Client: My target is the replication protein A 14 kDa subunit from Odonata: MEPSFRINGSLLPRYGGQRVIVLGKVSNRDPNGMGFEMISSDNTSVSVKLGEPLQEILDGIVEVHGVGMGRNVMKCDNFLAFPPEFTHNFDMAAYNEAVILINTEKTYWRPE

My starting nanobody, numbered sequentially, is: EVQLVESGGGLVQAGGSLRLSCVASGITSRLLMMAWYRQPPGNERDWVATIIARKINYADSVKGRFTVSRDNAKNTLYLQMNSLEPEDTATYYCWDWLRHIWGQGTLVTVSS

Computed backbone of the complex, before any changes:
């Protein structure tokens, strides 16, 4: 199994064809349910493409696992939505700092 | 295979102190994004504190009384609780944000 790179939106264009994990706050949902947009941890907009229509109303913070498609776009293989009680105090800026550390200190974190 | 085990809970008089530990097993990288939550009897689980990389954030109700620290060499997260009040009575849980796992909890009872 290929390792997944935990990244933010500004890094995403470098990961075309590669497995990535991107966390963001949902900002817009496509009318047909086949995708959504989210604001990643560095305030970069990410367009998420789904293989099938959303089965639920998606809001708040999500963690998307999938494949980079170039530019600010990724294909979603699966995502994790966090309950609001877990995320109302979520420090997105601190999360972005953690992402930077993961991508600059290879011994700091092991790929999933 | 990754498990979180809390310890250090017990019965304490108001004004007293306790130190909770959350030991992570099966982890080979640093504890990068962790949190403490608590569930008072008969109530919902409440956020207490979050540590992400080097940044620590506290709920207003515990700020100044509780201190979070982390020892990555021991894979352990700590919660030092001072000036305890009966309202601090709860089961305390640690949460790993990146791995999406909870510990089983440790009960803290503060008597008046």
């Amino acid at each position: 199994m290929e390792p997944s790179f935990r990244i933010n939106g500004s890094l995403l264009p470098r990961y075309g064809g590669q497995r990535v994990i991107v966390l963001g706050k949902v900002s817009n949902r496509d009318p047909n349910g086949m995708g959504f947009e989210m604001i990643s941890s560095d305030n970069t907009s990410v367009s998420v493409k789904l293989g099938e229509p959303l089965q639920e109303i998606l809001d708040g913070i999500v963690e998307v696992h999938g494949v980079g498609m170039g530019r600010n776009v990724m294909k979603c293989d699966n995502f994790l939505a966090f309950p609001p009680e877990f995320t109302h105090n979520f420090d997105m800026a601190a999360y972005n700092e953690a992402v930077i550390l993961i991508n600059t200190e290879k011994t700091y974190w092991r790929p999933e | 295979e990754v498990q979180l085990v809390e310890s250090g809970g017990g019965l304490v008089q108001a004004g007293g102190s306790l130190r909770l530990s959350c030991v992570a097993s099966g982890i080979t990288s640093r504890l990068l994004m962790m949190a403490w939550y608590r569930q008072p009897p008969g109530n919902e689980r409440d956020w207490v504190a979050t540590i992400i990389a080097r940044k620590i954030n506290y709920a207003d109700s515990v700020k100044g009384r509780f201190t979070v620290s982390r020892d990555n060499a021991k894979n352990t997260l700590y919660l030092q609780m001072n000036s305890l009040e009966p309202e601090d009575t709860a089961t305390y849980y640690c949460w790993d944000w990146l791995r999406h796992i909870w510990g089983q909890g440790t009960l803290v009872t503060v008597s008046s």

Consultant: All structures and effects here are predicted, and none is measured.

Client: Binder Ile52 rests on target Ala94, and binder Arg99 grazes target Trp109. What's the predicted effect of Ile52Asp + Arg99Leu on binding?

Consultant: Negative. Asp52 sits near target Asp91, probably repelling it, while Leu99 grazes target Arg6. The binder shifts, losing hydrogen bonds to target Phe86 and Asp91.

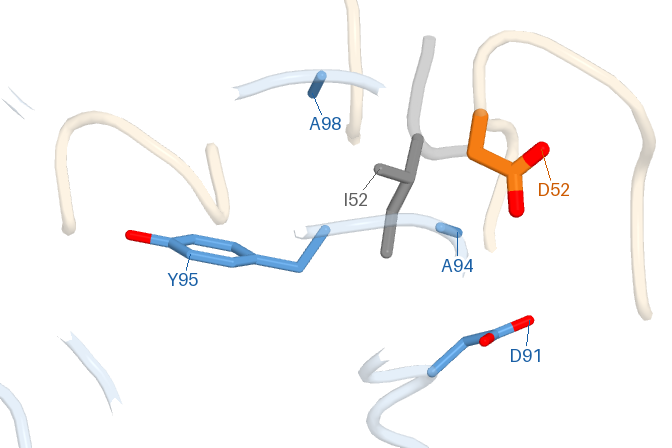
Ile52Asp near target Asp91 and Ala94, with the old side chain gray, the new orange and target residues blue. The close-ups each come from a single predicted structure, whose polar contacts are dashed; the text goes by what most predictions agree on, which may be fewer bonds.

Client: Binder Asn57 hydrogen-bonds to target Asp91, and binder Leu98 contacts target Arg6 and Trp109. Would ordering Asn57Asp + Leu98Arg give me a better binder?

Consultant: No, a worse one is predicted. Arg98's backbone bonds to target Arg6, but Asp57 trades a hydrogen bond for likely repulsion from target Asp91.

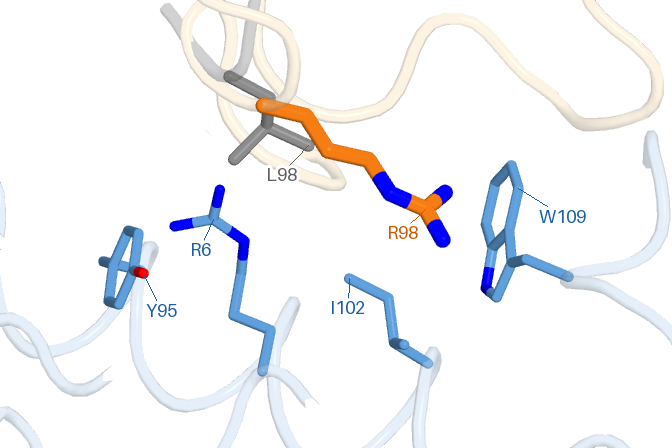
Leu98Arg with target Arg6, Ile102 and Trp109.

Client: Binder Ala53 skims target Leu101. In which direction does Ala53Tyr + Leu98Tyr push binding?

Consultant: Nowhere much, as modelled, so the start remains the incumbent. Tyr53 reaches target Glu97, Leu101 and Trp109, and Tyr98 meets target Ile102. Contacts lost as the binder shifts may cancel those gains.

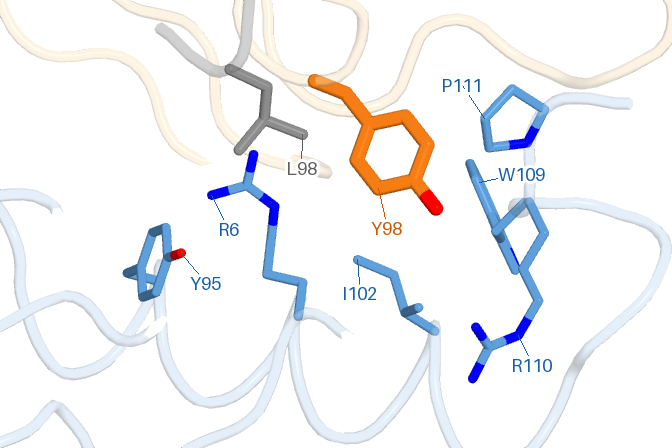
Leu98Tyr with target Arg6, Ile102 and Trp109.

Client: Binder Arg30 lies against target Tyr108. Does Arg30Tyr + Ala53Leu + Leu98Gln gain or lose affinity?

Consultant: It gains predicted affinity and becomes the incumbent. The binder shifts, with Tyr30 on target Trp109 and Pro111, and Gln98 touching target Ile102 and bonding through its backbone to target Arg6. Leu53 covers target Glu97, Ala98, Leu101 and Trp109. Burying that largely nonpolar patch plausibly helps, though no replacement is isolated.

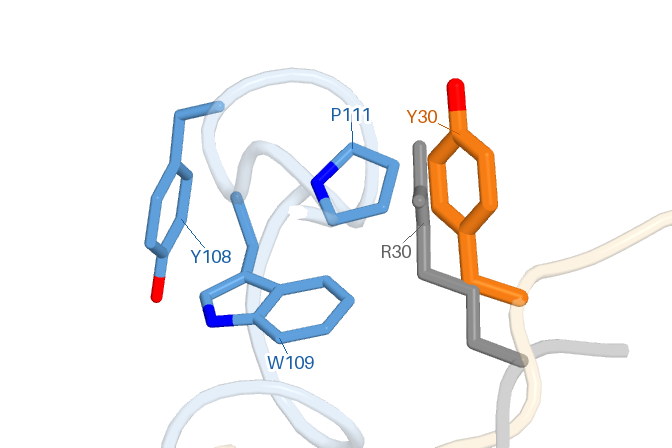
Arg30Tyr with target Tyr108, Trp109 and Pro111.

Client: Binder Leu53 occupies that patch, and binder Asn57 now bonds to target Asn89's backbone. How does Leu53Arg + Asn57Asp affect binding?

Consultant: Negatively, in the prediction. Arg53 forms a salt bridge with target Glu97 but abandons the nonpolar contacts, and Asp57 loses the hydrogen bond. One exposed ion pair probably cannot repay both.

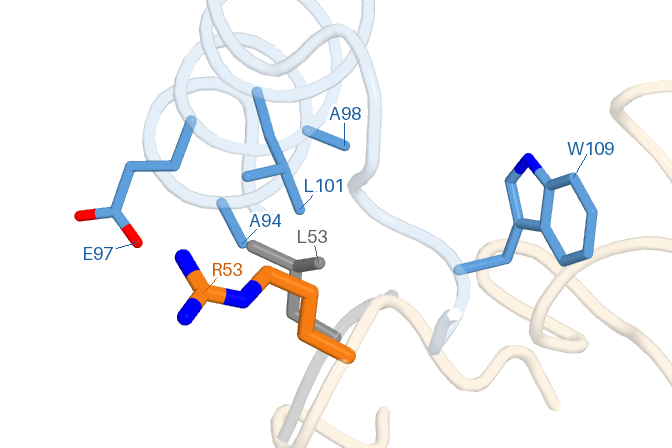
Leu53Arg with target Glu97, Ala98, Leu101 and Trp109.

Client: Binder Arg54, next to Leu53, brushes target Trp109. Would Leu53Phe + Arg54Phe be a better order?

Consultant: No, it is predicted to be far worse. It finds no reliable binding position, so contacts cannot explain why.

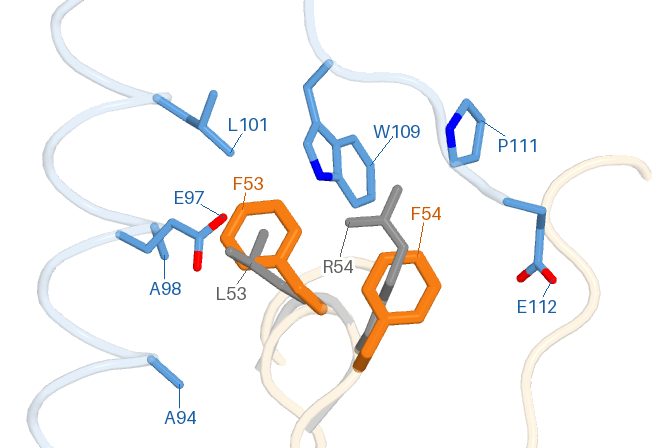
Leu53Phe + Arg54Phe laid onto the incumbent's pose, beside target Glu97, Leu101 and Trp109.

Client: Binder Leu32 touches target Ile102 and Trp109. Which way does Leu32Val + Arg54Val push binding?

Consultant: Sharply downward, as computed. Val32 keeps target Trp109 but seems too short to reach Ile102, and Val54 has no lasting partner.

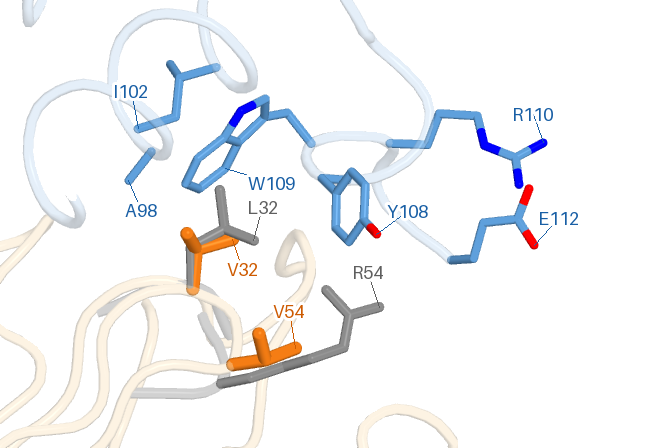
Leu32Val + Arg54Val with target Ile102 and Trp109.

Client: Binder Lys55 rests on target Ala94, and binder Ala59 grazes target Glu85. Does Leu53Thr + Lys55Leu + Ala59Tyr gain or lose affinity?

Consultant: It loses much predicted affinity. Leu55 and Tyr59 touch the same partners, but binder Asp60 loses its backbone bond to target Glu85. Thr53 retains only target Ala98, probably leaving the patch underfilled.

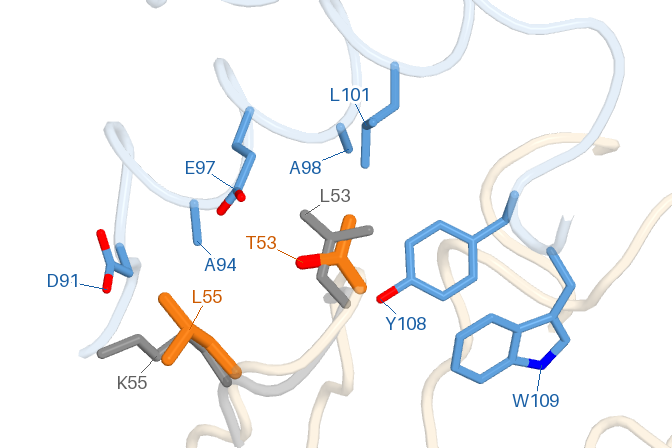
Leu53Thr + Lys55Leu with target Ala94, Ala98 and Leu101.

Client: Binder Tyr30 lies on target Trp109 and Pro111, and binder Asn57 bonds to target Asn89. What's the effect of Tyr30Ser + Asn57Thr?

Consultant: Positive in the prediction, making this the incumbent. Ser30 nestles against target Tyr108 and Trp109 and hydrogen-bonds to the backbones of target Thr107 and Trp109. Thr57 still touches target Asn89. A small side chain at 30 may let the loops approach more closely.

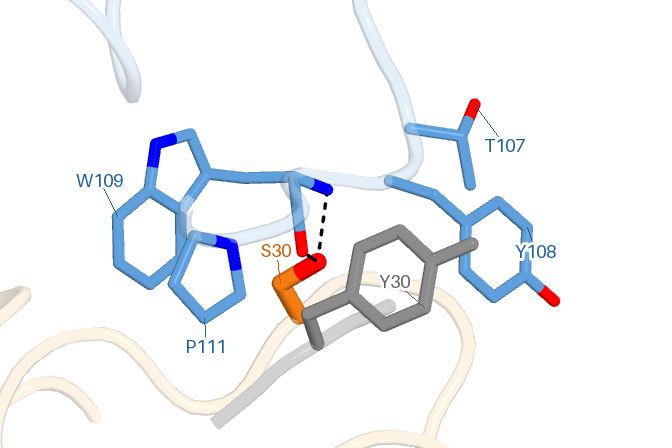
Tyr30Ser with target Thr107, Tyr108 and Trp109.

Client: Binder Met33 touches target Arg6, Tyr95 and Ala98. Binder Trp97 contacts target Leu23, Phe82, Phe86, Phe90 and Tyr95. Both it and binder His100, which leans on target His65, bond to target Glu63. Should I order Met33Leu + Trp97Leu + His100Ser?

Consultant: No, I expect a much worse binder. Leu33 loses target Arg6, Leu97 packs only against target Tyr95, and Ser100 keeps target Glu63 but loses His65. Trimming all three together may remove too much packing.

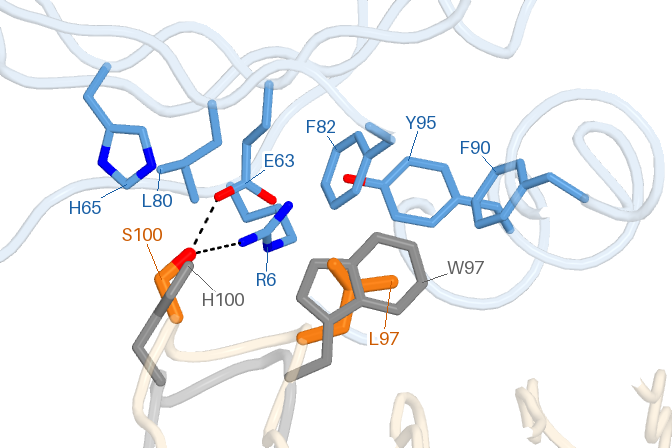
Trp97Leu + His100Ser with target Glu63, His65, Phe82 and Tyr95.

Client: Binder Leu53 still fills its patch, and binder Tyr58 skims target Asn89. Where does Leu53Tyr + Tyr58Val push binding?

Consultant: Downward, as modelled. Val58 stays marginal, while Tyr53 loses target Ala98 and Trp109, and binder Ser30 loses its bond to target Trp109. The flat ring apparently fits less well than leucine.

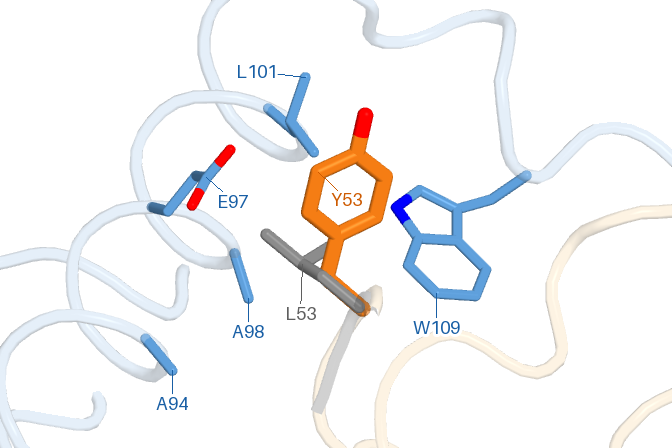
Leu53Tyr with target Glu97, Ala98, Leu101 and Trp109.

Client: Binder Leu32 meets target Ile102 and Trp109, and binder Thr50 grazes target Phe86. Does Leu32Phe + Thr50Asp gain or lose affinity?

Consultant: It loses heavily in the prediction. Phe32 adds target Ala98 and Tyr108, yet binder Trp95 comes away from target Leu80 and Phe82. The ring may act as a wedge, or Asp50's charge may be unwelcome beside target Phe86 and Phe90.

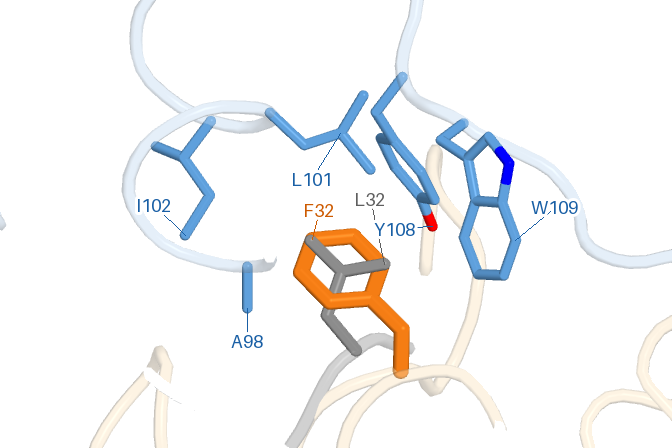
Leu32Phe with target Ala98, Ile102, Tyr108 and Trp109.

Client: Binder Ser29 touches target Thr107, and binder Arg54 now pairs with target Glu97. What does Ser29His + Leu53Met + Arg54Tyr do to binding?

Consultant: The predicted effect is negative. Tyr54 reaches target Trp109 through Glu112, but the salt bridge goes, Met53 misses target Leu101, and His29 has no stable contact. Those losses seemingly outweigh the new reach.

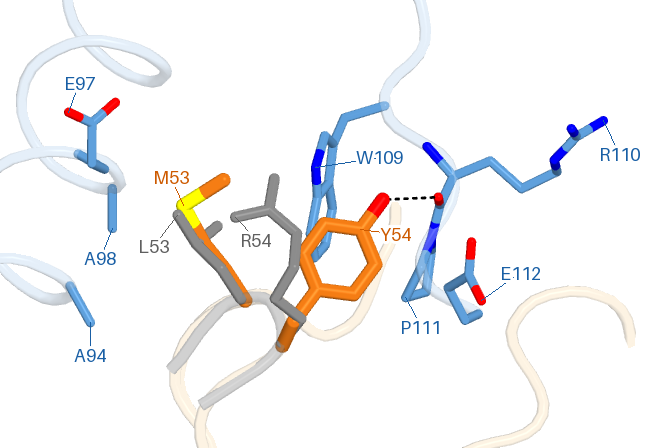
Leu53Met + Arg54Tyr with target Glu97, Trp109, Pro111 and Glu112.

Client: Binder Leu32, Met33 and Leu53 together cover target Tyr95, Ala98, Leu101 and Ile102. Would Leu32Arg + Met33Phe + Leu53Gly serve me better?

Consultant: No, far worse by prediction, with no dependable pose. Adding charge and bulk while deleting a side chain could spoil this nonpolar fit, but that is conjecture.

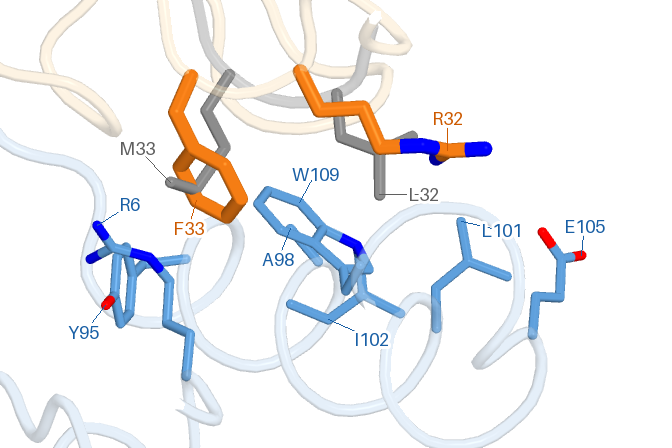
Met33Phe + Leu32Arg with target Tyr95, Ala98 and Ile102.

Client: Binder His100 bonds to target Glu63, and binder Leu53 holds its patch. In which direction does Leu53Tyr + His100Arg push binding?

Consultant: Steeply downward, as computed. Tyr53 again misses target Ala98, Arg100 bonds to target His65 instead of Glu63, and binder Trp95 loses target Leu80. Arginine may be too long here.

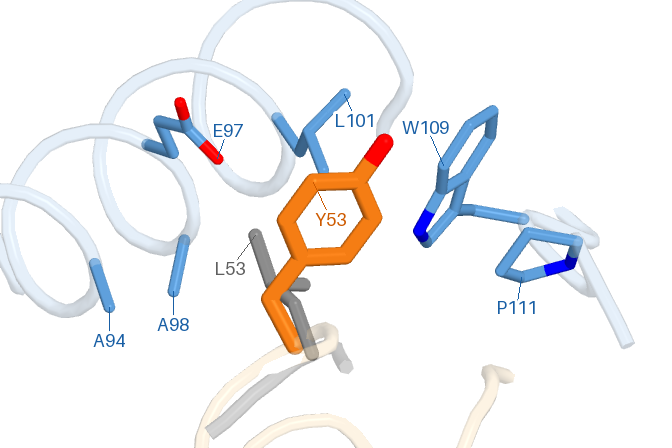
Leu53Tyr with target Glu97, Leu101 and Trp109.

Client: Binder Ser30 bonds to the backbones of target Thr107 and Trp109. Does Ser30Arg + Leu53Asp gain or lose affinity?

Consultant: It loses predicted affinity. Arg30 swaps those bonds for a salt bridge with target Glu105. Asp53 holds no steady contact, probably ill-suited to a nonpolar patch edged by target Glu97, and binder Arg54 loses its salt bridge there.

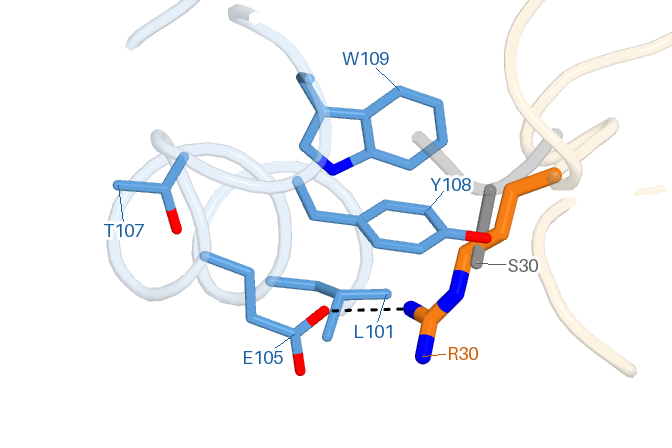
Ser30Arg with target Glu105, Thr107 and Trp109.

Client: Binder Ala59 barely reaches target Glu85, and binder Trp97 sits among the target's aromatic rings. What's the effect of Ala59Lys + Trp97Leu?

Consultant: Positive, as predicted, so this becomes the incumbent. Lys59 forms a salt bridge with target Glu85, and binder Thr57 bonds to target Asn89's backbone. Leu97 keeps target Phe86, Tyr95 and the backbone bond to Arg6. The charge pairing may drive the gain, and Trp97Leu alone seems unlikely to explain the earlier triple mutant's drop.

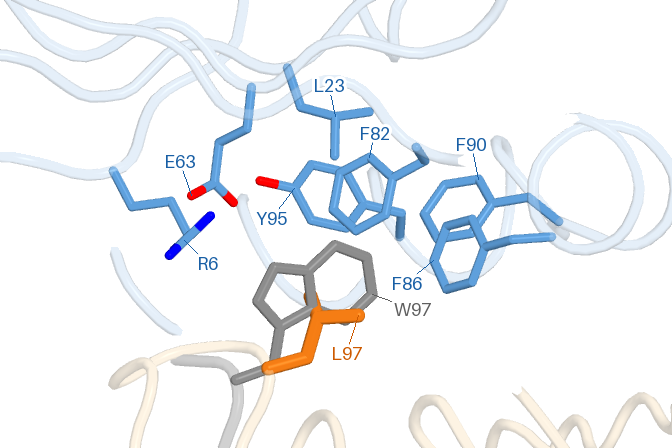
Trp97Leu with target Arg6, Phe86 and Tyr95.

Client: Binder Ile52 contacts target Phe90, Ala94 and Tyr95, and binder Thr57 holds target Asn89. Would ordering Ile52Tyr + Thr57Asn give me a better binder?

Consultant: No, a far worse one is expected. Tyr52 adds a bond to target Asp91's backbone, but Asn57 loosens, and binder Leu32 and Leu53 leave target Trp109. The larger ring may lever the binder away.

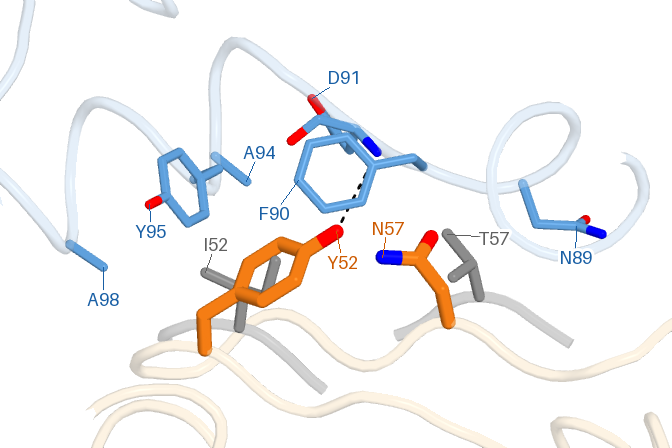
Ile52Tyr + Thr57Asn with target Asn89, Asp91 and Ala94.

Client: Binder Thr28 skims target Thr107, and binder Leu53 remains on its patch. Which way does Thr28Asp + Leu53Phe push binding?

Consultant: Far downward, in the model. Asp28 only grazes target Arg110, Phe53 keeps just target Leu101, and binder Ser30 loses its bond to target Trp109. Again, a ring seems to fit poorly.

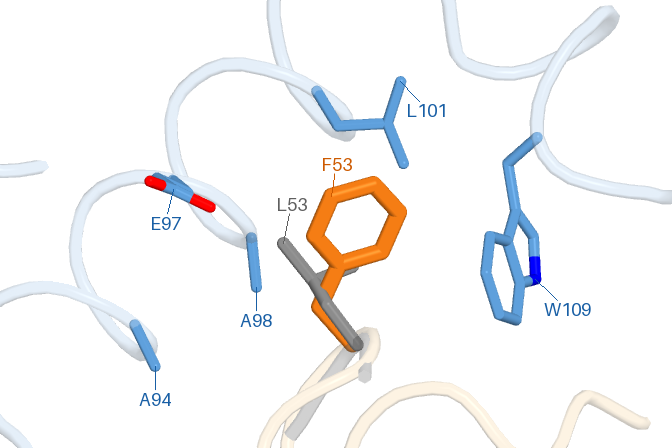
Leu53Phe with target Glu97, Ala98, Leu101 and Trp109.

Client: Which design is best overall?

Consultant: The incumbent, predicted to bind far better than the start, carries Arg30Ser + Ala53Leu + Asn57Thr + Ala59Lys + Trp97Leu + Leu98Gln: EVQLVESGGGLVQAGGSLRLSCVASGITSSLLMMAWYRQPPGNERDWVATIILRKITYKDSVKGRFTVSRDNAKNTLYLQMNSLEPEDTATYYCWDLQRHIWGQGTLVTVSS

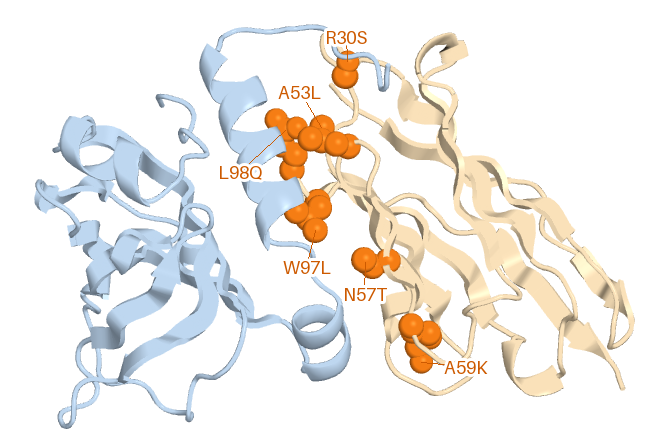
The final complex, with the target pale blue, the binder pale orange and changed side chains as orange spheres.

Client: What does this target want from a binder?

Consultant: The predictions favor medium-sized nonpolar side chains at binder positions 32, 33, 52 and 53, covering target Ala94, Tyr95, Ala98, Leu101, Ile102 and Trp109. Leucine at 53 has the most support, although replacements always came in groups. Binder Trp47, Trp95 and Leu97 extend the packing over target Leu80, Phe82 and Phe86.

Around that core, they favor small polar binder residues, Ser30 and Thr57, bonding to the target's backbone, along with Gln98 at target Arg6 and His100 at target Glu63. Positive charges at binder 54, 55 and 59 complement target Glu112, Asp91 and Glu85.

They argue against aspartate at binder 50, 52, 53 or 57, rings in place of binder Leu32, Ile52 or Leu53, and trading nonpolar packing or backbone hydrogen bonds for a salt bridge.